The starting design is a 124-residue nanobody set against an ABM domain-containing protein from Ignavibacteria.

Target sequence: MKYFITIWQYKINPERKDEFENLYGQSGEWITLFKKYKGYLKTELLKDLNNENTFLTLDYWDSKESFKYFKKNSVKEYSGIDKKGEDLTLSEKHIGEFTIKK

Starting nanobody: QVQLVESVGGLVQPGDSLRLSCAASGPGVRIRVFAWFRQVPGKEREFVSHIMRHSFDLYADSVEGRFTISRDSAKRTVYLQMNTLAPEDTAAYYCAASTRYTEDYDSESSYDSWGQGTLVTVSS

In silico complex, binder last:
């Protein structure tokens, strides 16, 4: 498996767009947390050009095992950041888990 | 007080799949965590799976790779997809919920609402 990628879609509260982009952006608390864990590679925050309040995150890990380790060991910090973000989005949808095909 | 109602379980053959659901009703308090536990008669209730917002899902080692937890926030419902069932999965399955975030996801004391349980029997 050559990368493990989890993809999320967010429909955001338009009145709190800046807060969402700050929390989920490159200097935000989510990426700061992920960077503490071995195997984290990067996150891409994509804005849907046809739906102004829809975003995707693509979170890249070097393996599914690295991502599982992160989840098992980050529950406290994850919960704290998740609480900060719970009113910034109107809905969240897990698109799926992916890898890169050769 | 949030009330949790599990779907009807069932009797299945080894290797079969079964999907459980659990719907929350009552006050509009936001449910932050759903979980599934199970109890084999004569044993303590044991953790099966847990899910927070954004599909932050965790599993007991005995079910990882075979079971999948998911939730639908609009319906206030949690699901457990159980694949490749074996006789050792025979148990009463309980859904649980918390209106608070919790660190001790695999502890019964972390959950403030419980379903009545539903029996899943995998023939031996």
């Amino acid at each position: 498996m050559k990368y493990f990628i989890t993809i999320w879609q967010y429909k955001i509260n338009p009145e709190r767009k800046d807060e969402f982009e700050n929390l989920y952006g490159q200097s935000g608390e989510w990426i700061t947390l992920f960077k503490k864990y071995k195997g984290y590679l990067k996150t891409e925050l994509l804005k849907d050009l046809n739906n102004e309040n829809t975003f995707l995150t693509l979170d890249y890990w070097d393996s599914k095992e690295s991502f599982k380790y992160f989840k098992k060991n980050s529950v406290k910090e994850y919960s704290g950041i998740d609480k900060k973000g719970e009113d910034l989005t109107l809905s969240e949808k897990h698109i799926g888990e992916f890898t890169i095909k050769k | 007080q949030v009330q949790l109602v599990e779907s009807v379980g069932g009797l299945v053959q080894p290797g079969d799949s079964l999907r459980l659901s659990c719907a929350a009703s009552g006050p509009g308090v936001r449910i932050r965590v759903f979980a599934w536990f199970r109890q084999v008669p004569g044993k303590e209730r044991e953790f099966v799976s847990h899910i927070m917002r954004h599909s932050f899902d965790l599993y007991a080692d005995s079910v990882e790779g075979r079971f999948t937890i998911s939730r639908d926030s609009a319906k206030r419902t949690v699901y457990l997809q159980m694949n490749t069932l074996a006789p050792e999965d025979t148990a009463a399955y309980y859904c649980a919920a918390s209106t608070r975030y919790t660190e001790d996801y695999d502890s019964e004391s972390s959950y403030d609402s419980w379903g009545q349980g539903t029996l899943v029997t995998v023939s031996s």

Residues are numbered sequentially along each chain, without an antibody numbering scheme. All structures and outcomes here are computed: a score for the modelled interface judges each design, and nothing is measured in an assay.

The nanobody lies along a helical stretch of the target and reaches onto neighbouring strands. Its Arg30 and Arg32 (CDR1) and Arg53 (CDR2) face the target's acidic Asp82, Glu86, Asp87 and Glu92, while its Asp57, Asp61 and Glu64 meet the target's Lys71, Lys72 and Lys68. Between these charged regions, the binder's Met52 and Phe56 rest on the target's Tyr78, and CDR3 runs along the helical surface from Val75 to Glu86. Each replacement is made on the incumbent, the best design so far.

## Design 1: His54→Asn

With His54→Asn in CDR2, predicted affinity is about the same. Histidine lies against the target's Trp8, Tyr10 and Glu92 and hydrogen-bonds to Asp82. The smaller asparagine keeps the Trp8 contact and the hydrogen bond, which suggests the rest of the ring's packing adds little. The starting design remains the incumbent.

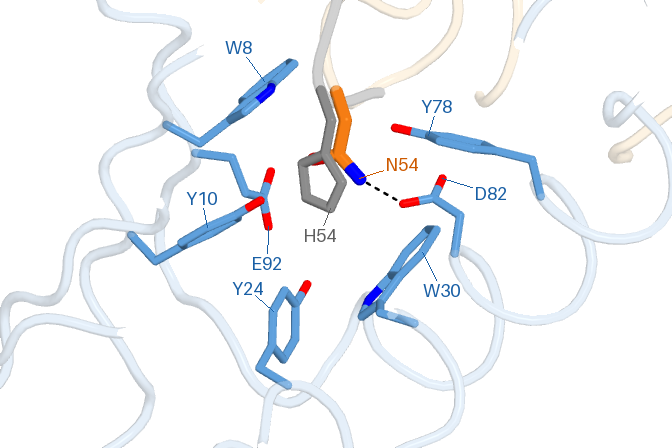
His54→Asn, with the old side chain in gray, the new one in orange and target residues including Trp8, Asp82 and Glu92 in blue. Throughout, dashed lines are the polar contacts of just the one model drawn; the text goes by what most predictions agree on, which may be fewer bonds.

## Design 2: Ser55→Pro

Ser55→Pro leaves the score essentially level. Serine sits against Trp8 and His94 on the target's strands. Proline keeps only Trp8, and the binder's His54 loses contact with Glu92. This part of CDR2 seems to tolerate a rigid residue without profiting from it, so serine stays.

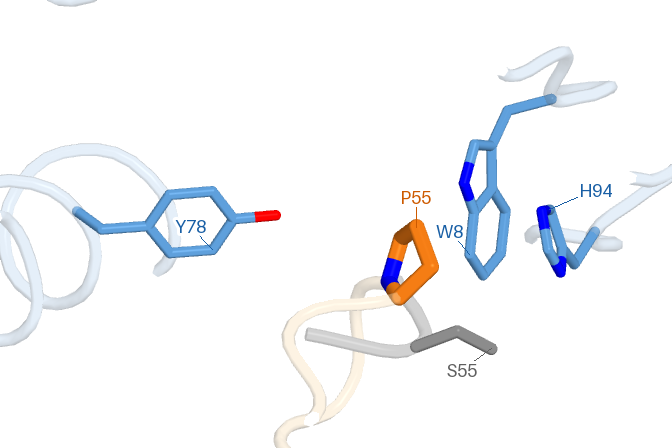
Ser55→Pro beside the target's Trp8, Tyr78 and His94.

## Design 3: Glu103→Gly

The design with Glu103→Gly in CDR3 is expected to be a stronger binder. Glutamate leans on the target's Lys76 without forming a salt bridge, while glycine only grazes Val75, Lys76 and Ser79.

Its neighbours adjust: the binder's Tyr105 gains a hydrogen bond to Ser79, and Tyr101 trades its hydrogen bond to Asp82 for packing on Glu86. Removing the side chain may let the loop settle better against the helix. Gly103 joins the incumbent.

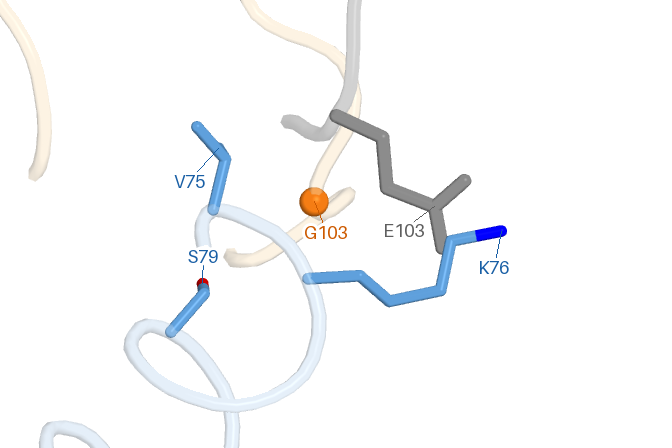
Glu103→Gly near the target's Val75, Lys76 and Ser79.

## Design 4: Gly103→Trp

Predicted affinity is lower with Gly103→Trp. The indole makes fuller contact with the target's Val75 and Lys76 than glycine does, but the binder's Tyr105 loses its bond to Ser79, His54 loses one to Glu92, and Tyr101 shifts from Glu86 back to Asp82. The bulk appears to cost more in the surrounding fit than it earns locally. Glycine is retained.

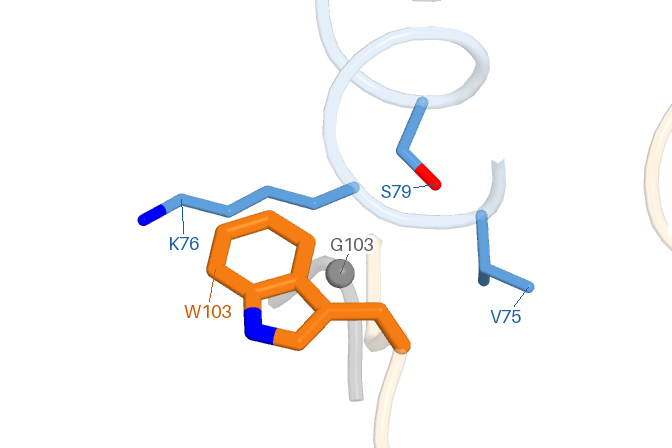
Gly103→Trp with the target's Val75, Lys76 and Ser79.

## Design 5: Arg53→Tyr

Arg53→Tyr is expected to give a far weaker binder. The CDR2 arginine forms salt bridges to the target's Asp82 and Glu92 and lies against Glu86. With tyrosine, the nanobody cannot be placed reliably. A neutral ring is probably a poor substitute for a long, positive side chain among these acids, and arginine stays.

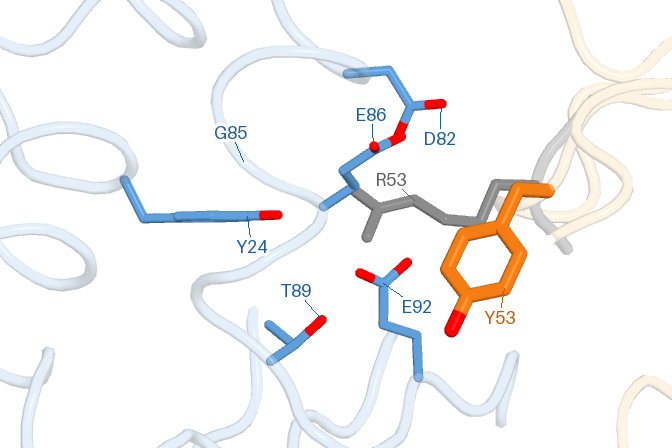
Arg53→Tyr among the target's Asp82, Glu86 and Glu92.

## Design 6: Tyr105→Leu

Tyr105→Leu in CDR3 is inferior by the score. Tyrosine covers the target's Val75 and Ser79 and hydrogen-bonds to the serine, whereas leucine keeps only Val75. Salt bridges from the binder's Arg30 to Glu86 and from Glu64 to Lys72 also disappear. Hydrophobic contact alone seems insufficient here, and the incumbent stands.

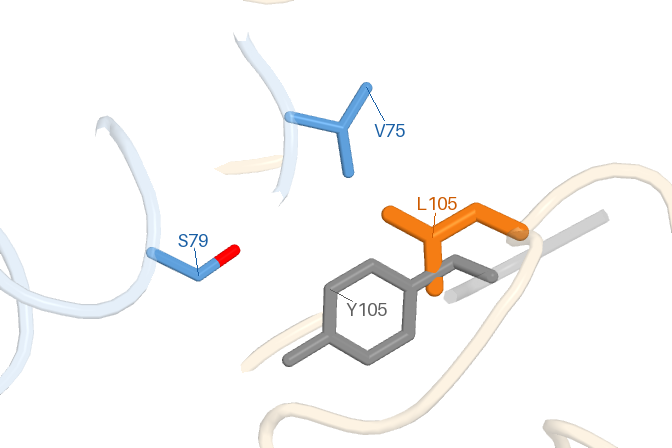
Tyr105→Leu facing the target's Val75 and Ser79.

## Design 7: Asp57→Glu

Predicted affinity falls with Asp57→Glu, although the charge is unchanged. The CDR2 aspartate holds the target's Lys71 through both a salt bridge and a backbone hydrogen bond. Glutamate keeps only the salt bridge. Its extra methylene may upset the spacing that allows both at once, so aspartate is kept.

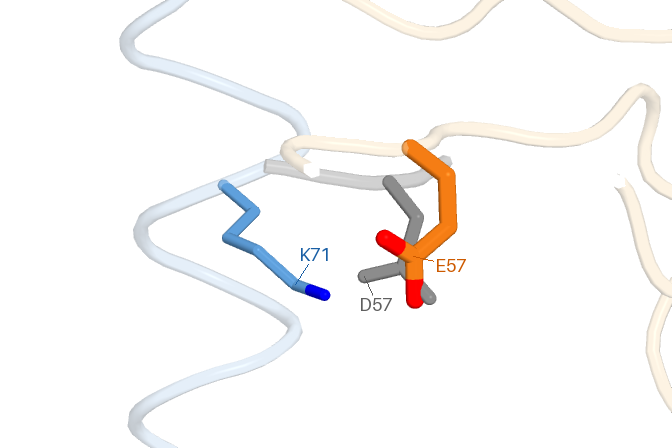
Asp57→Glu next to the target's Lys71.

## Design 8: Tyr101→Gly

Tyr101→Gly makes little difference to predicted affinity. The CDR3 tyrosine rests on the target's Asp82, Lys83 and Glu86 and hydrogen-bonds to Glu86, while glycine merely brushes Ser79, Gly80 and Lys83. The binder also loses Arg53's packing on Glu86 and Tyr105's bond to Ser79.

The contacts do not explain why so much can go at so little cost. With no gain either, Tyr101 remains.

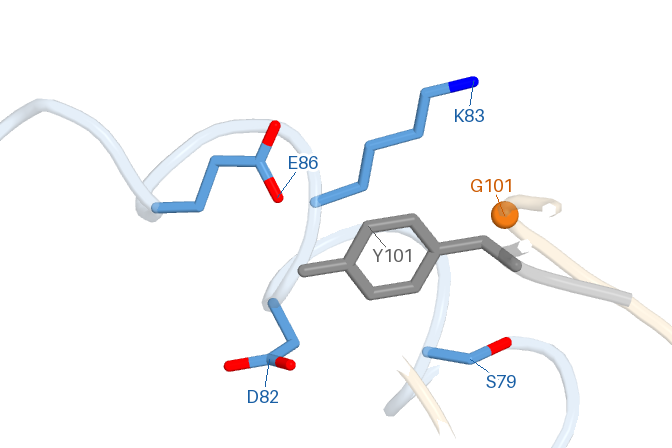
Tyr101→Gly alongside the target's Ser79, Asp82, Lys83 and Glu86.

## Design 9: Phe56→Asp

With Phe56→Asp, predicted affinity is much lower. The CDR2 phenylalanine nestles among the target's Lys71, Val75 and Tyr78, and the aspartate variant has no dependable modelled position. The valine, the tyrosine ring and the lysine's carbon chain offer a largely nonpolar surface, where a carboxylate would likely give up water for little return. Phenylalanine stays.

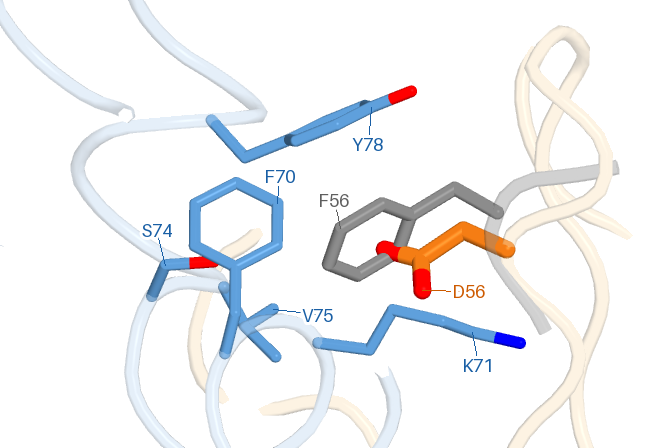
Phe56→Asp against the target's Lys71, Val75 and Tyr78.

## Design 10: Leu58→Asp

Leu58→Asp is also far inferior by the score. The CDR2 leucine lies against the target's Lys71 and Lys72, and with aspartate the predicted arrangement becomes uncertain. An acid beside two lysines looks attractive, but the binder's Asp57, Asp61 and Glu64 already pair with those charges. Leucine probably serves by covering their hydrocarbon stems, and it is retained.

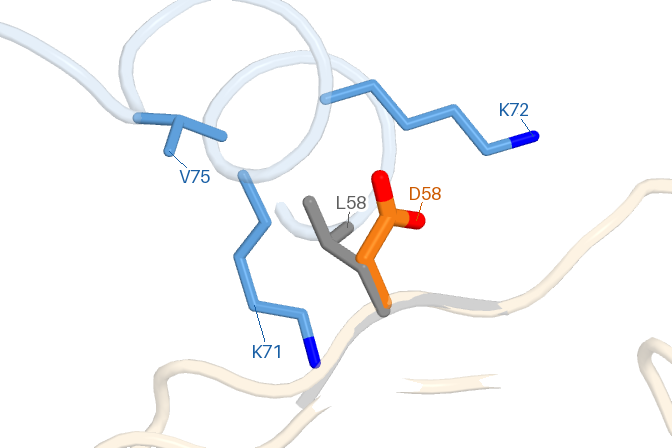
Leu58→Asp, laid onto the earlier design's pose, near the target's Lys71, Lys72 and Val75.

## Design 11: His54→Asn

His54→Asn, now on the Gly103 background, raises predicted affinity. In this incumbent, histidine packs against the target's Trp8 and Glu92 and hydrogen-bonds to Glu92. Asparagine gives up those contacts and bonds to Asp82 instead.

The same replacement was neutral in Design 1, where histidine already reached Asp82. Regaining that partner may be the benefit, though the contacts cannot prove it. Asn54 is carried forward.

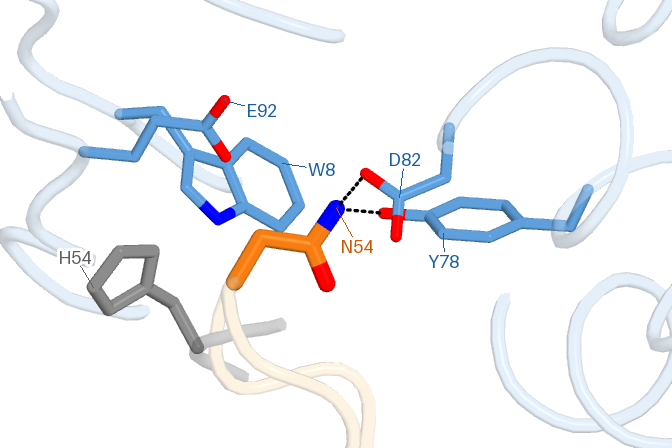
His54→Asn surrounded by the target's Trp8, Tyr78, Asp82 and Glu92.

## Design 12: Ser55→Gly

Ser55→Gly is superior by the score. Neither residue does much directly: serine now just skims the target's His94, and glycine skims Trp8. Next door, the binder's Asn54 releases Asp82 and gains packing on Glu92, so its bond to Asp82 is not essential.

Glycine allows backbone angles that serine and proline disfavor, which may help CDR2 fit against the strands. The incumbent now carries Asn54, Gly55 and Gly103.

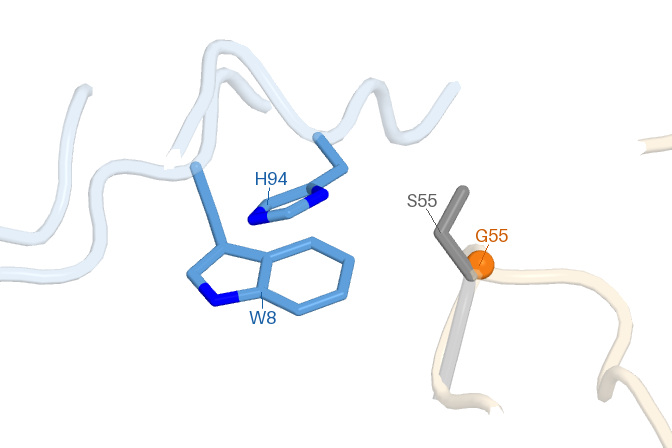
Ser55→Gly close to the target's Trp8 and His94.

## Design 13: Asn54→Asp

Asn54→Asp brings a large drop in predicted affinity. Asparagine sits against the target's Trp8 and Glu92 and hydrogen-bonds to Tyr78, while the aspartate variant yields no trustworthy pose. The two residues are nearly the same shape, so charge is the likely cause: aspartate loses a hydrogen-bond donor and puts a negative group near Asp82 and Glu92. Asparagine stays.

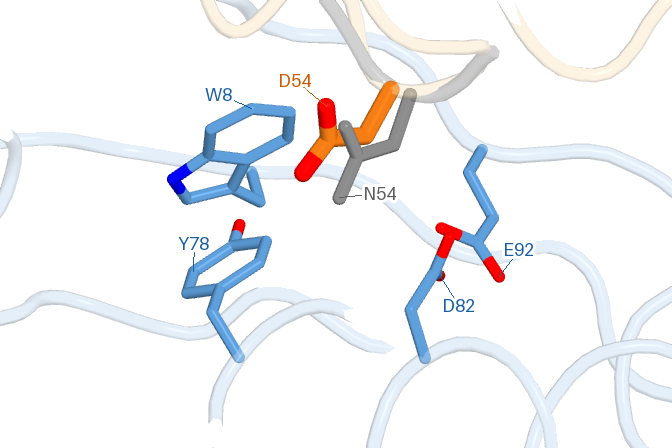
Asn54→Asp, laid onto the earlier design's pose, with the target's Trp8, Tyr78, Asp82 and Glu92.

## Design 14: Arg53→Tyr

On the current incumbent, Arg53→Tyr is expected to be a weaker binder. Arginine bridges the target's Asp82 and Glu92, hydrogen-bonds to the Asp82 backbone and rests on Glu86. Tyrosine finds no consistent partner, and the binder also loses Arg30's salt bridge to Asp87 and Phe56's contact with Val75. The penalty is smaller than in Design 5, but both backgrounds favor keeping arginine.

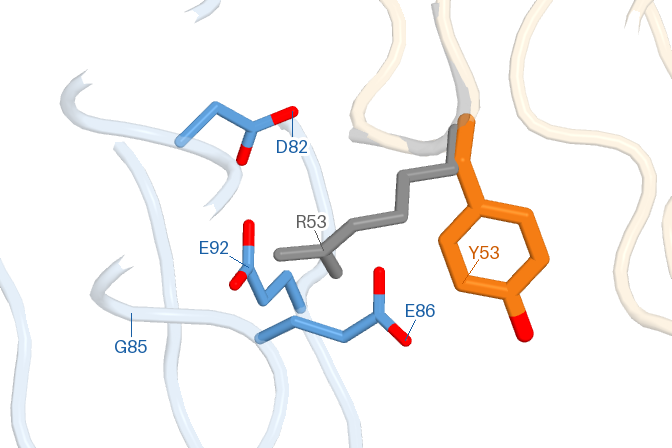
Arg53→Tyr near the target's Asp82, Gly85, Glu86 and Glu92.

## Design 15: Tyr105→Phe

Predicted affinity is far lower with Tyr105→Phe. Without the hydroxyl there is no hydrogen bond to the target's Ser79, and the ring makes only glancing contact with Val75 and Ser79. The binder's Phe56 loses Val75 as well. The hydroxyl may hold the ring in place, although one bond hardly explains so large a loss, given that it vanished harmlessly in Design 8. Tyrosine is kept.

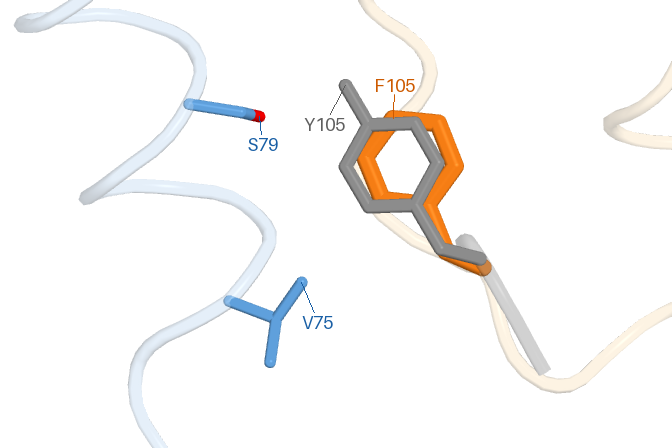
Tyr105→Phe beside the target's Val75 and Ser79.

## Design 16: Gly103→Gln

The Gly103→Gln design is expected to be a much weaker binder. Glutamine leans on the target's Lys76, which glycine only grazes, and the binder's Thr102 gains a backbone hydrogen bond to Ser79. However, Tyr105 loses Ser79 entirely and Phe56 loses Val75. As with glutamate and tryptophan, a side chain here seems to interfere with the seating of Tyr105, so glycine remains.

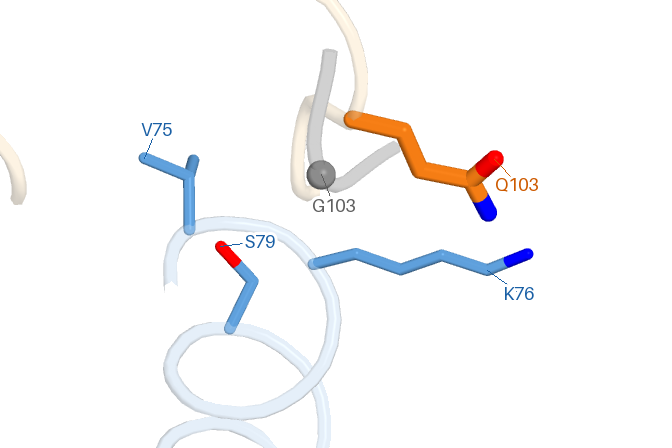
Gly103→Gln facing the target's Val75, Lys76 and Ser79.

## Design 17: Tyr105→Pro

Tyr105→Pro is inferior by the score. Proline keeps tyrosine's contact with the target's Val75 but loses both the packing and the hydrogen bond at Ser79. The binder's Thr102 picks up a backbone bond to Ser79 and Glu64 packs on Lys68, while Phe56 slips off Val75.

Leucine, phenylalanine and proline all lack tyrosine's hydroxyl, a plausible shared cause, though the contacts leave it unclear why phenylalanine fares worst. The incumbent is unchanged.

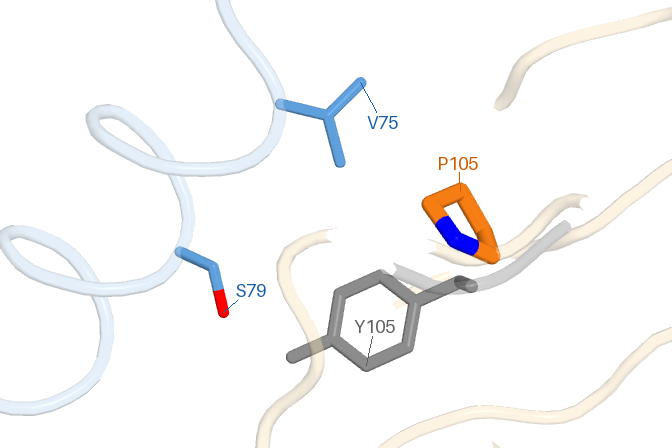
Tyr105→Pro with the target's Val75 and Ser79.

## What this target wants

The best design overall is Design 12, which combines His54→Asn, Ser55→Gly and Glu103→Gly. Its modelled interface is confident, and its predicted affinity is far higher than that of the starting nanobody.

Final nanobody: QVQLVESVGGLVQPGDSLRLSCAASGPGVRIRVFAWFRQVPGKEREFVSHIMRNGFDLYADSVEGRFTISRDSAKRTVYLQMNTLAPEDTAAYYCAASTRYTGDYDSESSYDSWGQGTLVTVSS

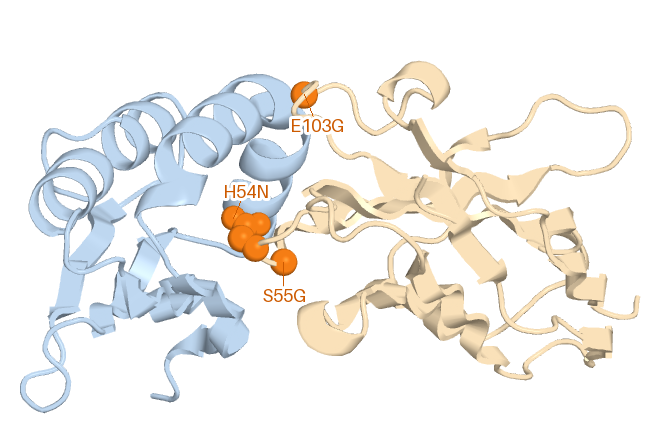
The final complex, with the target in pale blue, the binder in pale orange and the side chains that differ from the start as orange spheres.

The predictions favor a binder with nonpolar packing between two oppositely charged regions. The binder's Arg53 supplies positive charge to the target's Asp82 and Glu92, and the short Asp57 holds Lys71. Arg30, Arg32, Asp61 and Glu64 extend this charge pairing, though their individual worth is untested. In the middle, Phe56 and Leu58 cover Val75, Tyr78 and the stems of Lys71 and Lys72, while Tyr105 offers a ring to Val75 and a hydroxyl to Ser79.

Around these anchors, the predictions prefer small residues: a neutral, polar asparagine at binder position 54, and glycine at 55 and 103. Tyr101 appears dispensable despite its contacts. They advise against aspartate at 54, 56 or 58, a longer acid at 57, a long or bulky side chain at 103, and giving up either the arginine at 53 or the tyrosine at 105.